The target is a helix-turn-helix domain protein from Nostocales.

Target sequence: MLKRPLVVKQPEIGGLIREFCLLTGLTQEQFGAYLGVTYGTINRWENGRSKSSPMAMDKIEQKLGEWGEQGKILLRKYLVK

Starting antibody Fv, numbered sequentially along each chain: VH: EVQLQESGPSLVKPSQTLSLTCSVTGDTDTRQLWSWIRKFPGNKLEYMGYIFYTGDIYYHPSLKSRISITRDTSKNQYYLQLNSVTTEDTATYYCARNNTLYWGQGTSVTVSS VL: DIVLTQSPATLSVTPGDSVSLSCRASQSVGSYLHWYQQKSHESPRLLIKYATMRDSGIPSRFSGSGSGTDFTLSINSVETEDFGMYFCQQLHNLPYTFGGGTKLEIK

In silico complex, binder last:
Amino acid sequence: MLKRPLVVKQPEIGGLIREFCLLTGLTQEQFGAYLGVTYGTINRWENGRSKSSPMAMDKIEQKLGEWGEQGKILLRKYLVK
Amino acid sequence: EVQLQESGPSLVKPSQTLSLTCSVTGDTDTRQLWSWIRKFPGNKLEYMGYIFYTGDIYYHPSLKSRISITRDTSKNQYYLQLNSVTTEDTATYYCARNNTLYWGQGTSVTVSS
Amino acid sequence: DIVLTQSPATLSVTPGDSVSLSCRASQSVGSYLHWYQQKSHESPRLLIKYATMRDSGIPSRFSGSGSGTDFTLSINSVETEDFGMYFCQQLHNLPYTFGGGTKLEIK
Repeated sequence: MLKRPLVVKQPEIGGLIREFCLLTGLTQEQFGAYLGVTYGTINRWENGRSKSSPMAMDKIEQKLGEWGEQGKILLRKYLVK
Repeated sequence: EVQLQESGPSLVKPSQTLSLTCSVTGDTDTRQLWSWIRKFPGNKLEYMGYIFYTGDIYYHPSLKSRISITRDTSKNQYYLQLNSVTTEDTATYYCARNNTLYWGQGTSVTVSS
Repeated sequence: DIVLTQSPATLSVTPGDSVSLSCRASQSVGSYLHWYQQKSHESPRLLIKYATMRDSGIPSRFSGSGSGTDFTLSINSVETEDFGMYFCQQLHNLPYTFGGGTKLEIK
């Protein structure tokens, strides 16, 4: 079964990334390491300068799943239909 | 340097509404998650809830019927309202920036007749 | 709610001693645990985030370890300014919860 993309275009991914980073309380650099991407990638996502890949989206969903109900709330907020 | 200062009445009567303000100065990045936490006599801490810079909120389930967290972005102020207080709401109240990481100075509130 | 149990409740030491403070969670919180210090009449100060990450400006004598359910804050060679209360906080699930604290006091 194919999983529906979490976000298909900016700025929805930028908002998700920023709110998730704030939820974790990490710096952007630490949050990049947490997701397995660079600080520059986090900054570009937050500012709408690049799109996330399917692999990056899978990682983001995986990490949000570790945050229980609050992670689910963020996923539902930014899920594009 | 970012500074957080809680303010409001130090004494509130039972059944009344407690209203507190978190005033933020020196902040150059207002895209934040702001929390309210209280510390009871005896050093017990309770997370009360948060507001994102987007306006999204969370309330502790035990407070959900009585709590309101709001903001005024033009003043860089964040507000806590707690209705129908009892003596069990006597505590020091803190706001925090960046989720729970960086706490304000705190304000003591006593609920008493 | 996730319950955090801190032990000991009070720890009496002489400056120069090394100590360990325990925080145990009622269920796994992964690495989502912070440590704070609070001195009398002051607000809480972040020491360690995410179990092991020292916050900026925190002396290297403070270190954190553990994951899952068992966490330790270590202070090597306690200094006089280190006396006060220490709290752990989990951020794995809402509502976030705090431990009951450990008081570090001079012997």

All structures and binding effects here are computed rather than measured, so they may not hold up.

The first mutant is VH I57T + VL L91R + VL N93D. VH Ile57 has no steady target contact, VL Leu91 rests against target Trp67, and VL Asn93 grazes target Trp67 and Gly68. It ranks lower than the starting design, which stays the incumbent. No reliable pose emerges, so the contacts cannot say which mutation is responsible.

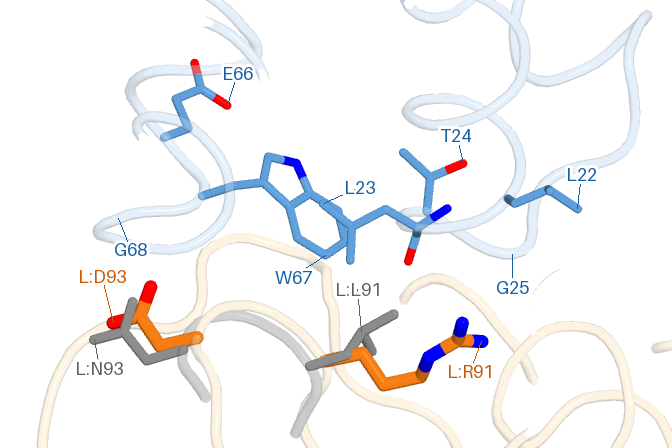
VL L91R + N93D overlaid on the incumbent's pose near target Leu23, Trp67 and Gly68, with old side chains gray, new ones orange and target residues blue. The close-ups each come from a single predicted structure, whose polar contacts are dashed; some don't hold up in repeat predictions, and the text doesn't count them.

Next comes VH R31K + VH F52E + VL Y96A. VH Arg31 hydrogen-bonds through its backbone to target Arg18, despite their like charges. VH Phe52 lies against target Glu19 and Leu22, and VL Tyr96 brushes target Leu23. The mutant underperforms in silico. Its placement is uncertain, but replacing a nonpolar ring with a carboxylate beside target Glu19 could trade packing for repulsion.

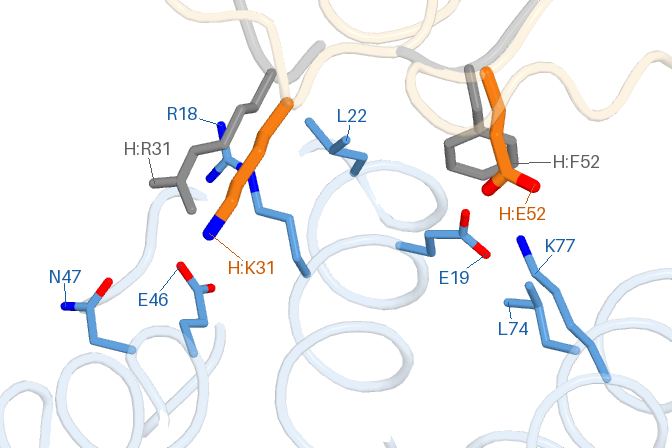
VH F52E + R31K on the incumbent's pose, beside target Arg18, Glu19 and Leu22.

In VH L33I + VH N99H + VL Y50E, the original VH Leu33 lightly contacts target Leu22 and Leu23. VH Asn99 hydrogen-bonds to the backbone of target Leu23, while VL Tyr50 bonds to that of target Thr24 and packs against Thr24 and Leu26. This ranks lower. The model cannot settle on a pose, perhaps because both partners of the target backbone change at once.

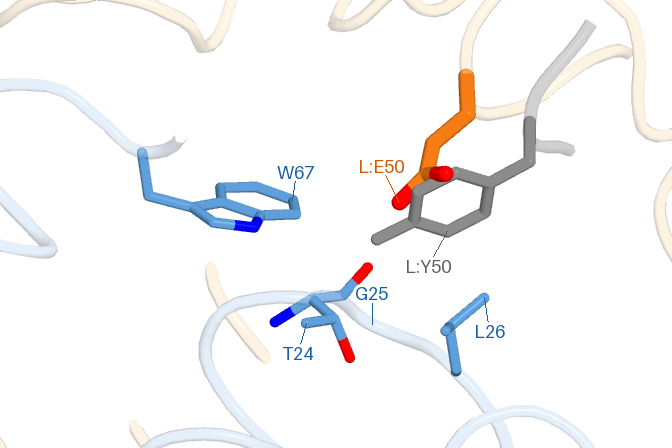
VL Y50E with target Thr24, Gly25, Leu26 and Trp67.

VH Y58F + VH L101M + VL Y50Q replaces the same VL tyrosine, along with VH Leu101, which sits on target Gly25, and VH Tyr58, which has no consistent contact. It also underperforms the incumbent in silico. The new geometry is unresolved, though glutamine probably cannot supply the ring's broad packing surface.

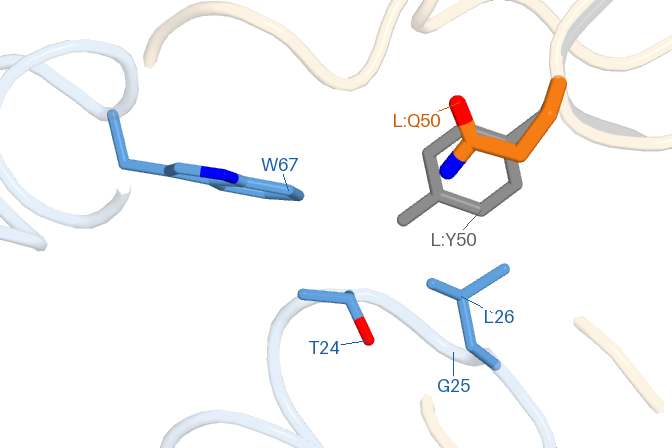
VL Y50Q superimposed on the incumbent's pose, near target Thr24 and Leu26.

With VH L101N + VL H92R + VL N93Q, the leucine over target Gly25 changes alongside two peripheral residues. VL His92 skims target Glu66 and Trp67, and VL Asn93 skims target Trp67 and Gly68. The result is a lower rank, without a dependable pose. A polar amide may be a poor cover for glycine, which offers only backbone to pack against.

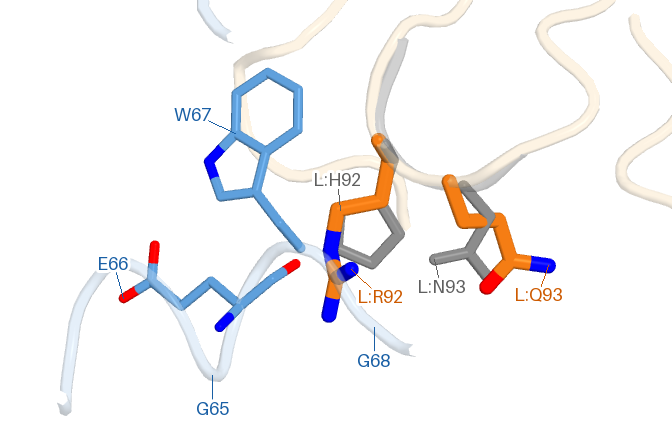
VL H92R + N93Q on the incumbent's pose, beside target Glu66, Trp67 and Gly68.

VH D29L + VL K49F + VL N93D alters VH Asp29, which forms a salt bridge with target Arg18. Framework residue VL Lys49 just reaches target Gly25 and Gln30, and VL Asn93 is similarly marginal. The combination ranks lower. Its contacts are uncertain, but leucine cannot form the salt bridge, a plausible cost.

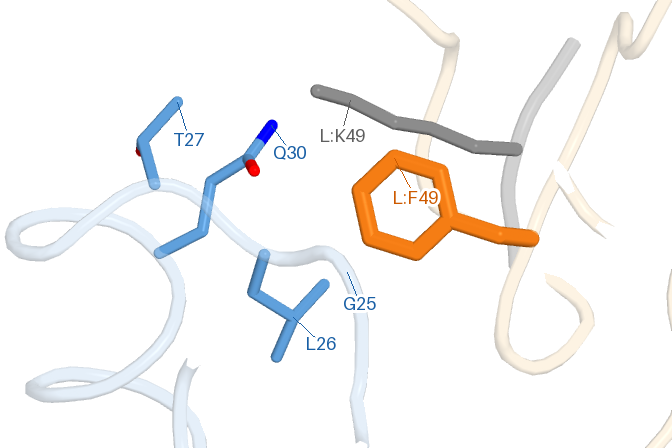
VL K49F near target Gly25, Leu26, Thr27 and Gln30.

Now take VH F52I + VH N99S + VL Y32D. VH Phe52 covers target Glu19 and Leu22, VH Asn99 bonds to the target Leu23 backbone, and VL Tyr32 hydrogen-bonds to target Tyr34 while leaning on Trp67. In silico, the mutant underperforms. It has no convincing placement, possibly because these smaller side chains leave gaps across both chains.

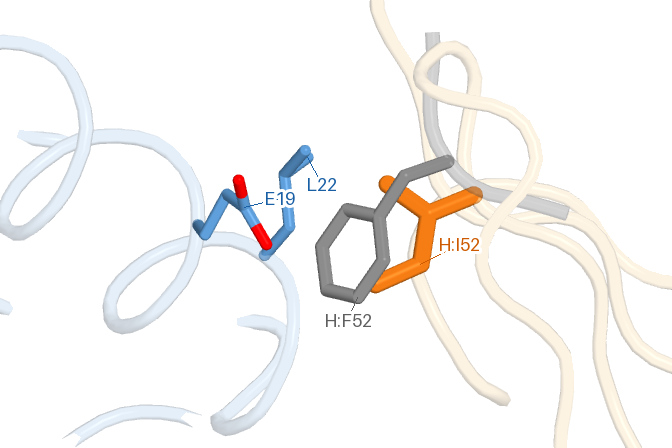
VH F52I against target Glu19 and Leu22.

VH Y53R + VH N99S + VL L91M changes that asparagine again, plus VH Tyr53, which lies across target Arg18 and Leu22, and VL Leu91, next to target Trp67. It ranks below the incumbent. With no trustworthy pose, I can only suggest that arginine is repelled by target Arg18, or that serine is too short for the backbone bond.

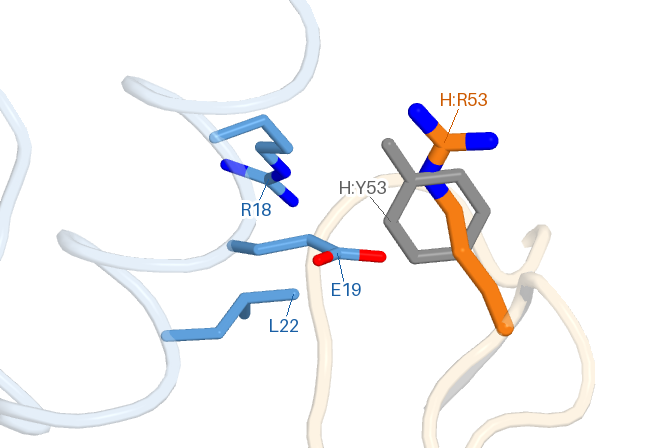
VH Y53R overlaid on the incumbent's pose, with target Arg18, Glu19 and Leu22.

The next combination is VH Y50W + VL N93F + VL L94F. VL Leu94 packs against target Gln70, which VH Tyr50 only grazes, and VL Asn93 is at the edge of target Trp67 and Gly68. The mutant ranks lower and cannot be placed reliably. The larger rings may crowd this part of the site.

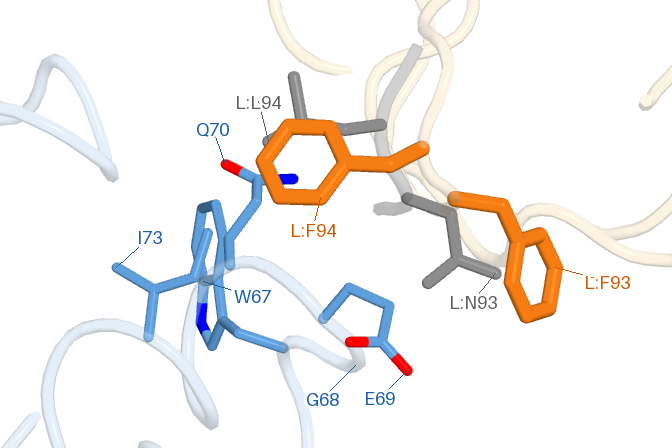
VL L94F + N93F near target Trp67, Gly68, Glu69 and Gln70.

VH D56Y + VH L101P + VL N93F involves a residue with mixed contacts: VH Asp56 packs and forms a salt bridge with target Lys77, but sits near negatively charged target Glu19. VH Leu101 covers target Gly25, and VL Asn93 makes little contact. This one underperforms in silico. The pose is unclear, although proline could distort CDR-H3.

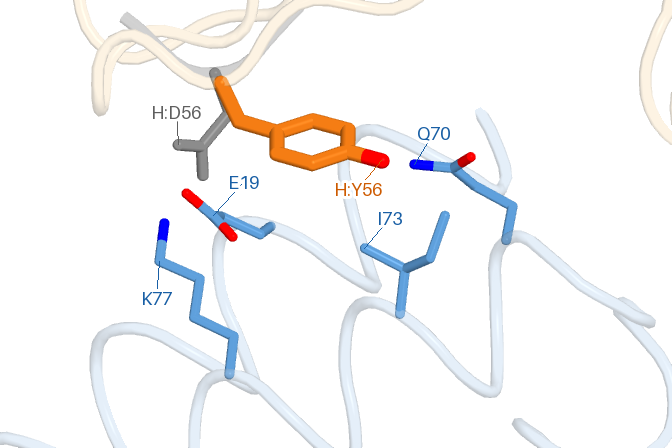
VH D56Y on the incumbent's pose, near target Glu19, Ile73 and Lys77.

In VH Y50N + VH N99I + VL L91W, the old residues respectively brush target Gln70, bond to the target Leu23 backbone and pack against target Trp67. The incumbent ranks higher, so the starting sequence remains the parent. No firm pose is found, but isoleucine's side chain cannot replace the asparagine's hydrogen bond, which may contribute.

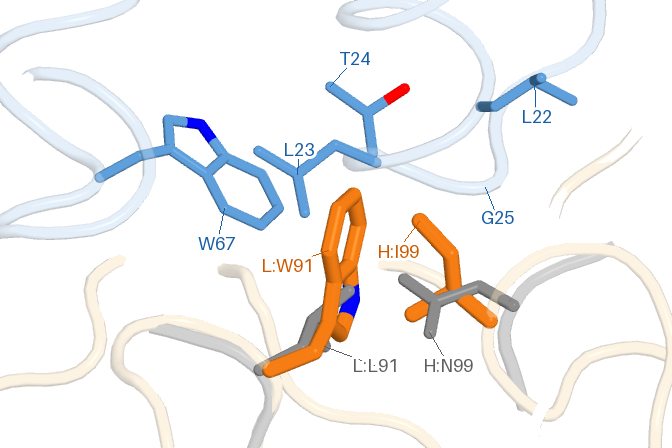
VL L91W + VH N99I superimposed on the incumbent's pose, near target Leu23, Thr24 and Trp67.

VH T54S + D56S + L101F stays within one chain. VH Thr54 hydrogen-bonds to target Glu19, VH Asp56 lies near target Glu19 and Lys77, and VH Leu101 meets target Gly25. The mutant ranks far higher and becomes the incumbent.

VH Ser54 now hydrogen-bonds to both target Glu19 and Lys77, VH Ser56 bonds to that lysine too, and VH Phe101 lies on target Gly25. A hydroxyl can donate and accept hydrogen bonds, so serine suits a patch with opposite charges side by side. Relieving the repulsion from target Glu19 may outweigh losing the salt bridge, and a flat ring may cover the glycine better than leucine does. The mutations arrive together, so none gets sole credit.

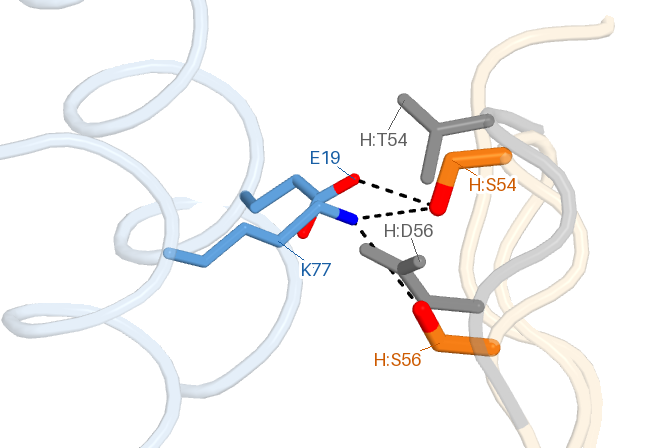
VH T54S + D56S with target Glu19 and Lys77.

On that background comes VL Y32P + L91R + N93D. In the incumbent, VL Tyr32 hydrogen-bonds to target Tyr34 and Glu66 and packs against both, as well as target Trp67. VL Leu91 also meets that tryptophan, while VL Asn93 has no stable contact. The mutant outperforms the incumbent in silico, and all three mutations carry forward.

VL Pro32 retains only the packing against target Trp67. VL Arg91 hydrogen-bonds to the backbone of target Leu23 and Thr24, and through its own backbone to target Gln70. VL Asp93 sits against target Gly68 and bonds to the target Glu69 backbone. Elsewhere, VH Phe52 gains target Leu23 and Leu74, and VL Leu94 gains target Glu69. VL Met53 loses target Gln30, and VL His92 loses its bond to the target Glu66 backbone.

Helix ends offer a likely explanation: arginine suits the free carbonyls where one helix finishes, and aspartate suits the free amide groups where another begins. Yet both mutations were in the first mutant, which ranked lower, so any benefit seems to depend on the surrounding residues.

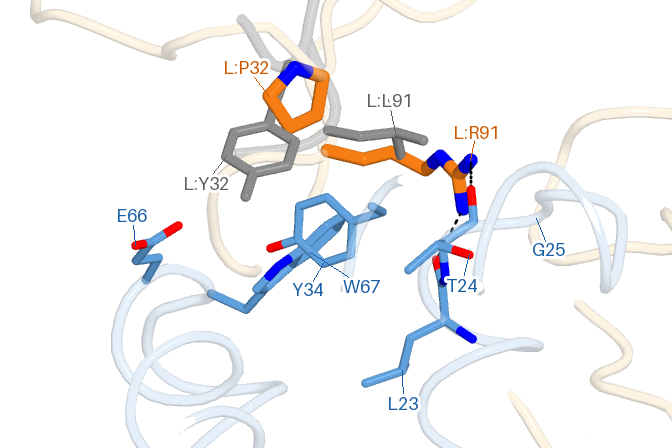
VL L91R + Y32P with target Leu23, Thr24, Tyr34, Glu66 and Trp67.

VH Y53G + S54D + F101I changes the tyrosine lying across target Arg18, Glu19 and Leu22, the serine bridging target Glu19 and Lys77, and the ring on target Gly25. It ranks far lower, and the incumbent stays. No credible pose results. Losing two aromatic surfaces while putting an acid beside target Glu19 is a likely cause, though the effects cannot be separated.

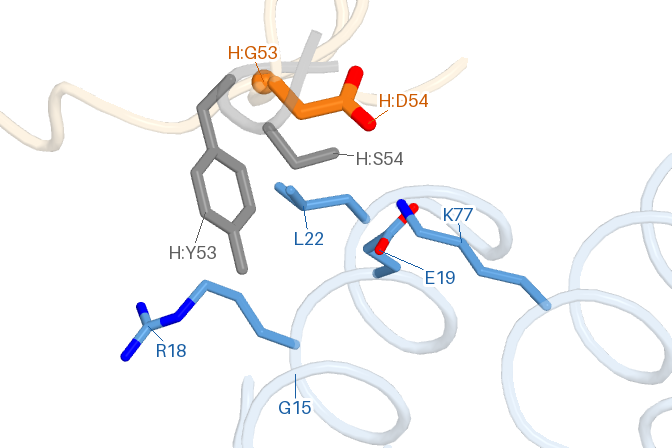
VH S54D + Y53G near target Arg18, Glu19, Leu22 and Lys77.

VH Y50W + VH Y53V + VL Y50L replaces three tyrosines. VH Tyr50 grazes target Leu23 and Ile73, and VH Tyr53 covers target Arg18, Glu19 and Leu22. VL Tyr50 bonds to the target Thr24 backbone and packs against target Thr24, Leu26 and Trp67. The mutant underperforms in silico and is dropped.

VH Trp50 now packs against target Leu23, and VL Leu50 against target Leu26, Tyr34 and Trp67. VL Ser31 and Pro32 pick up target Glu66, and VL Lys49 picks up target Leu26. However, VH Val53 makes no lasting contact and VL Leu50 lacks the backbone bond. VH Asp29 and Arg31 also lose their polar links to target Arg18, and VH Phe52 loses target Leu23. The new contacts apparently do not repay those losses.

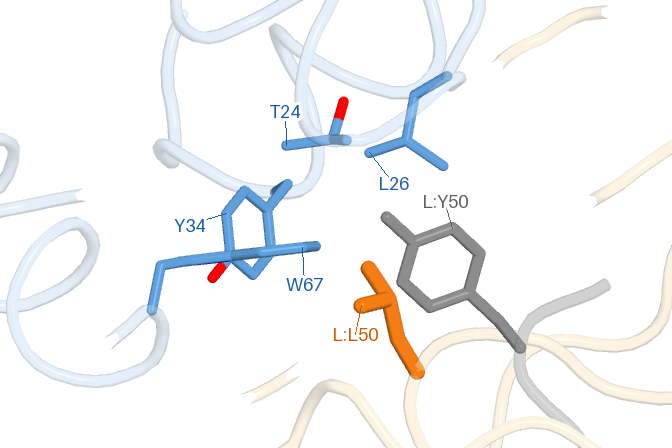
VL Y50L with target Thr24, Leu26, Tyr34 and Trp67.

The best design overall combines VH T54S + D56S + L101F with VL Y32P + L91R + N93D. It ranks far higher than the start, and its interface is predicted with confidence.

Final sequence: VH: EVQLQESGPSLVKPSQTLSLTCSVTGDTDTRQLWSWIRKFPGNKLEYMGYIFYSGSIYYHPSLKSRISITRDTSKNQYYLQLNSVTTEDTATYYCARNNTFYWGQGTSVTVSS VL: DIVLTQSPATLSVTPGDSVSLSCRASQSVGSPLHWYQQKSHESPRLLIKYATMRDSGIPSRFSGSGSGTDFTLSINSVETEDFGMYFCQQRHDLPYTFGGGTKLEIK

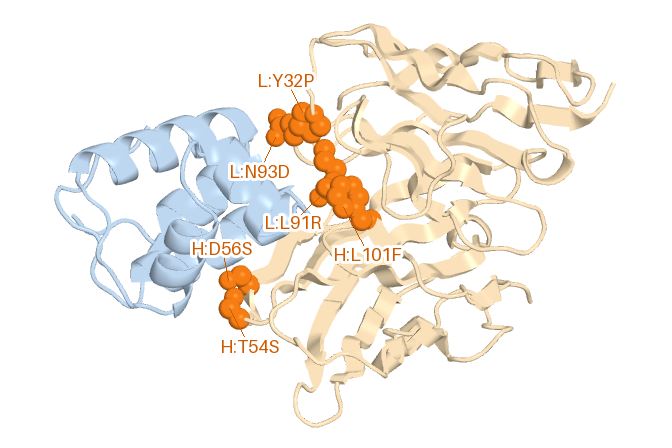
The final complex, with the target pale blue, the binder pale orange and side chains that differ from the start as orange spheres.

For this target, the predictions favor aromatic rings at VH 52 and 53 over the helix carrying target Arg18 to Leu23, with VH Asp29 pairing with that arginine. They favor small, neutral hydroxyls at VH 54 and 56 by target Glu19 and Lys77, and a flat ring at VH 101 over target Gly25. The target backbone at Leu23 and Thr24 is best served by hydrogen-bond donors: VH Asn99, VL Tyr50 and VL Arg91. Along target Trp67 to Gln70, the preferred set is a compact VL Pro32, a backbone-bonding VL Asp93, and packing from VL Leu94 and Tyr96.

The predictions disfavor acids near target Glu19, giving up the rings at VH 52, VH 53 or VL 50, and replacing VH Asn99. Every mutant changes several residues, so treat these as preferences for combinations rather than established effects of single mutations.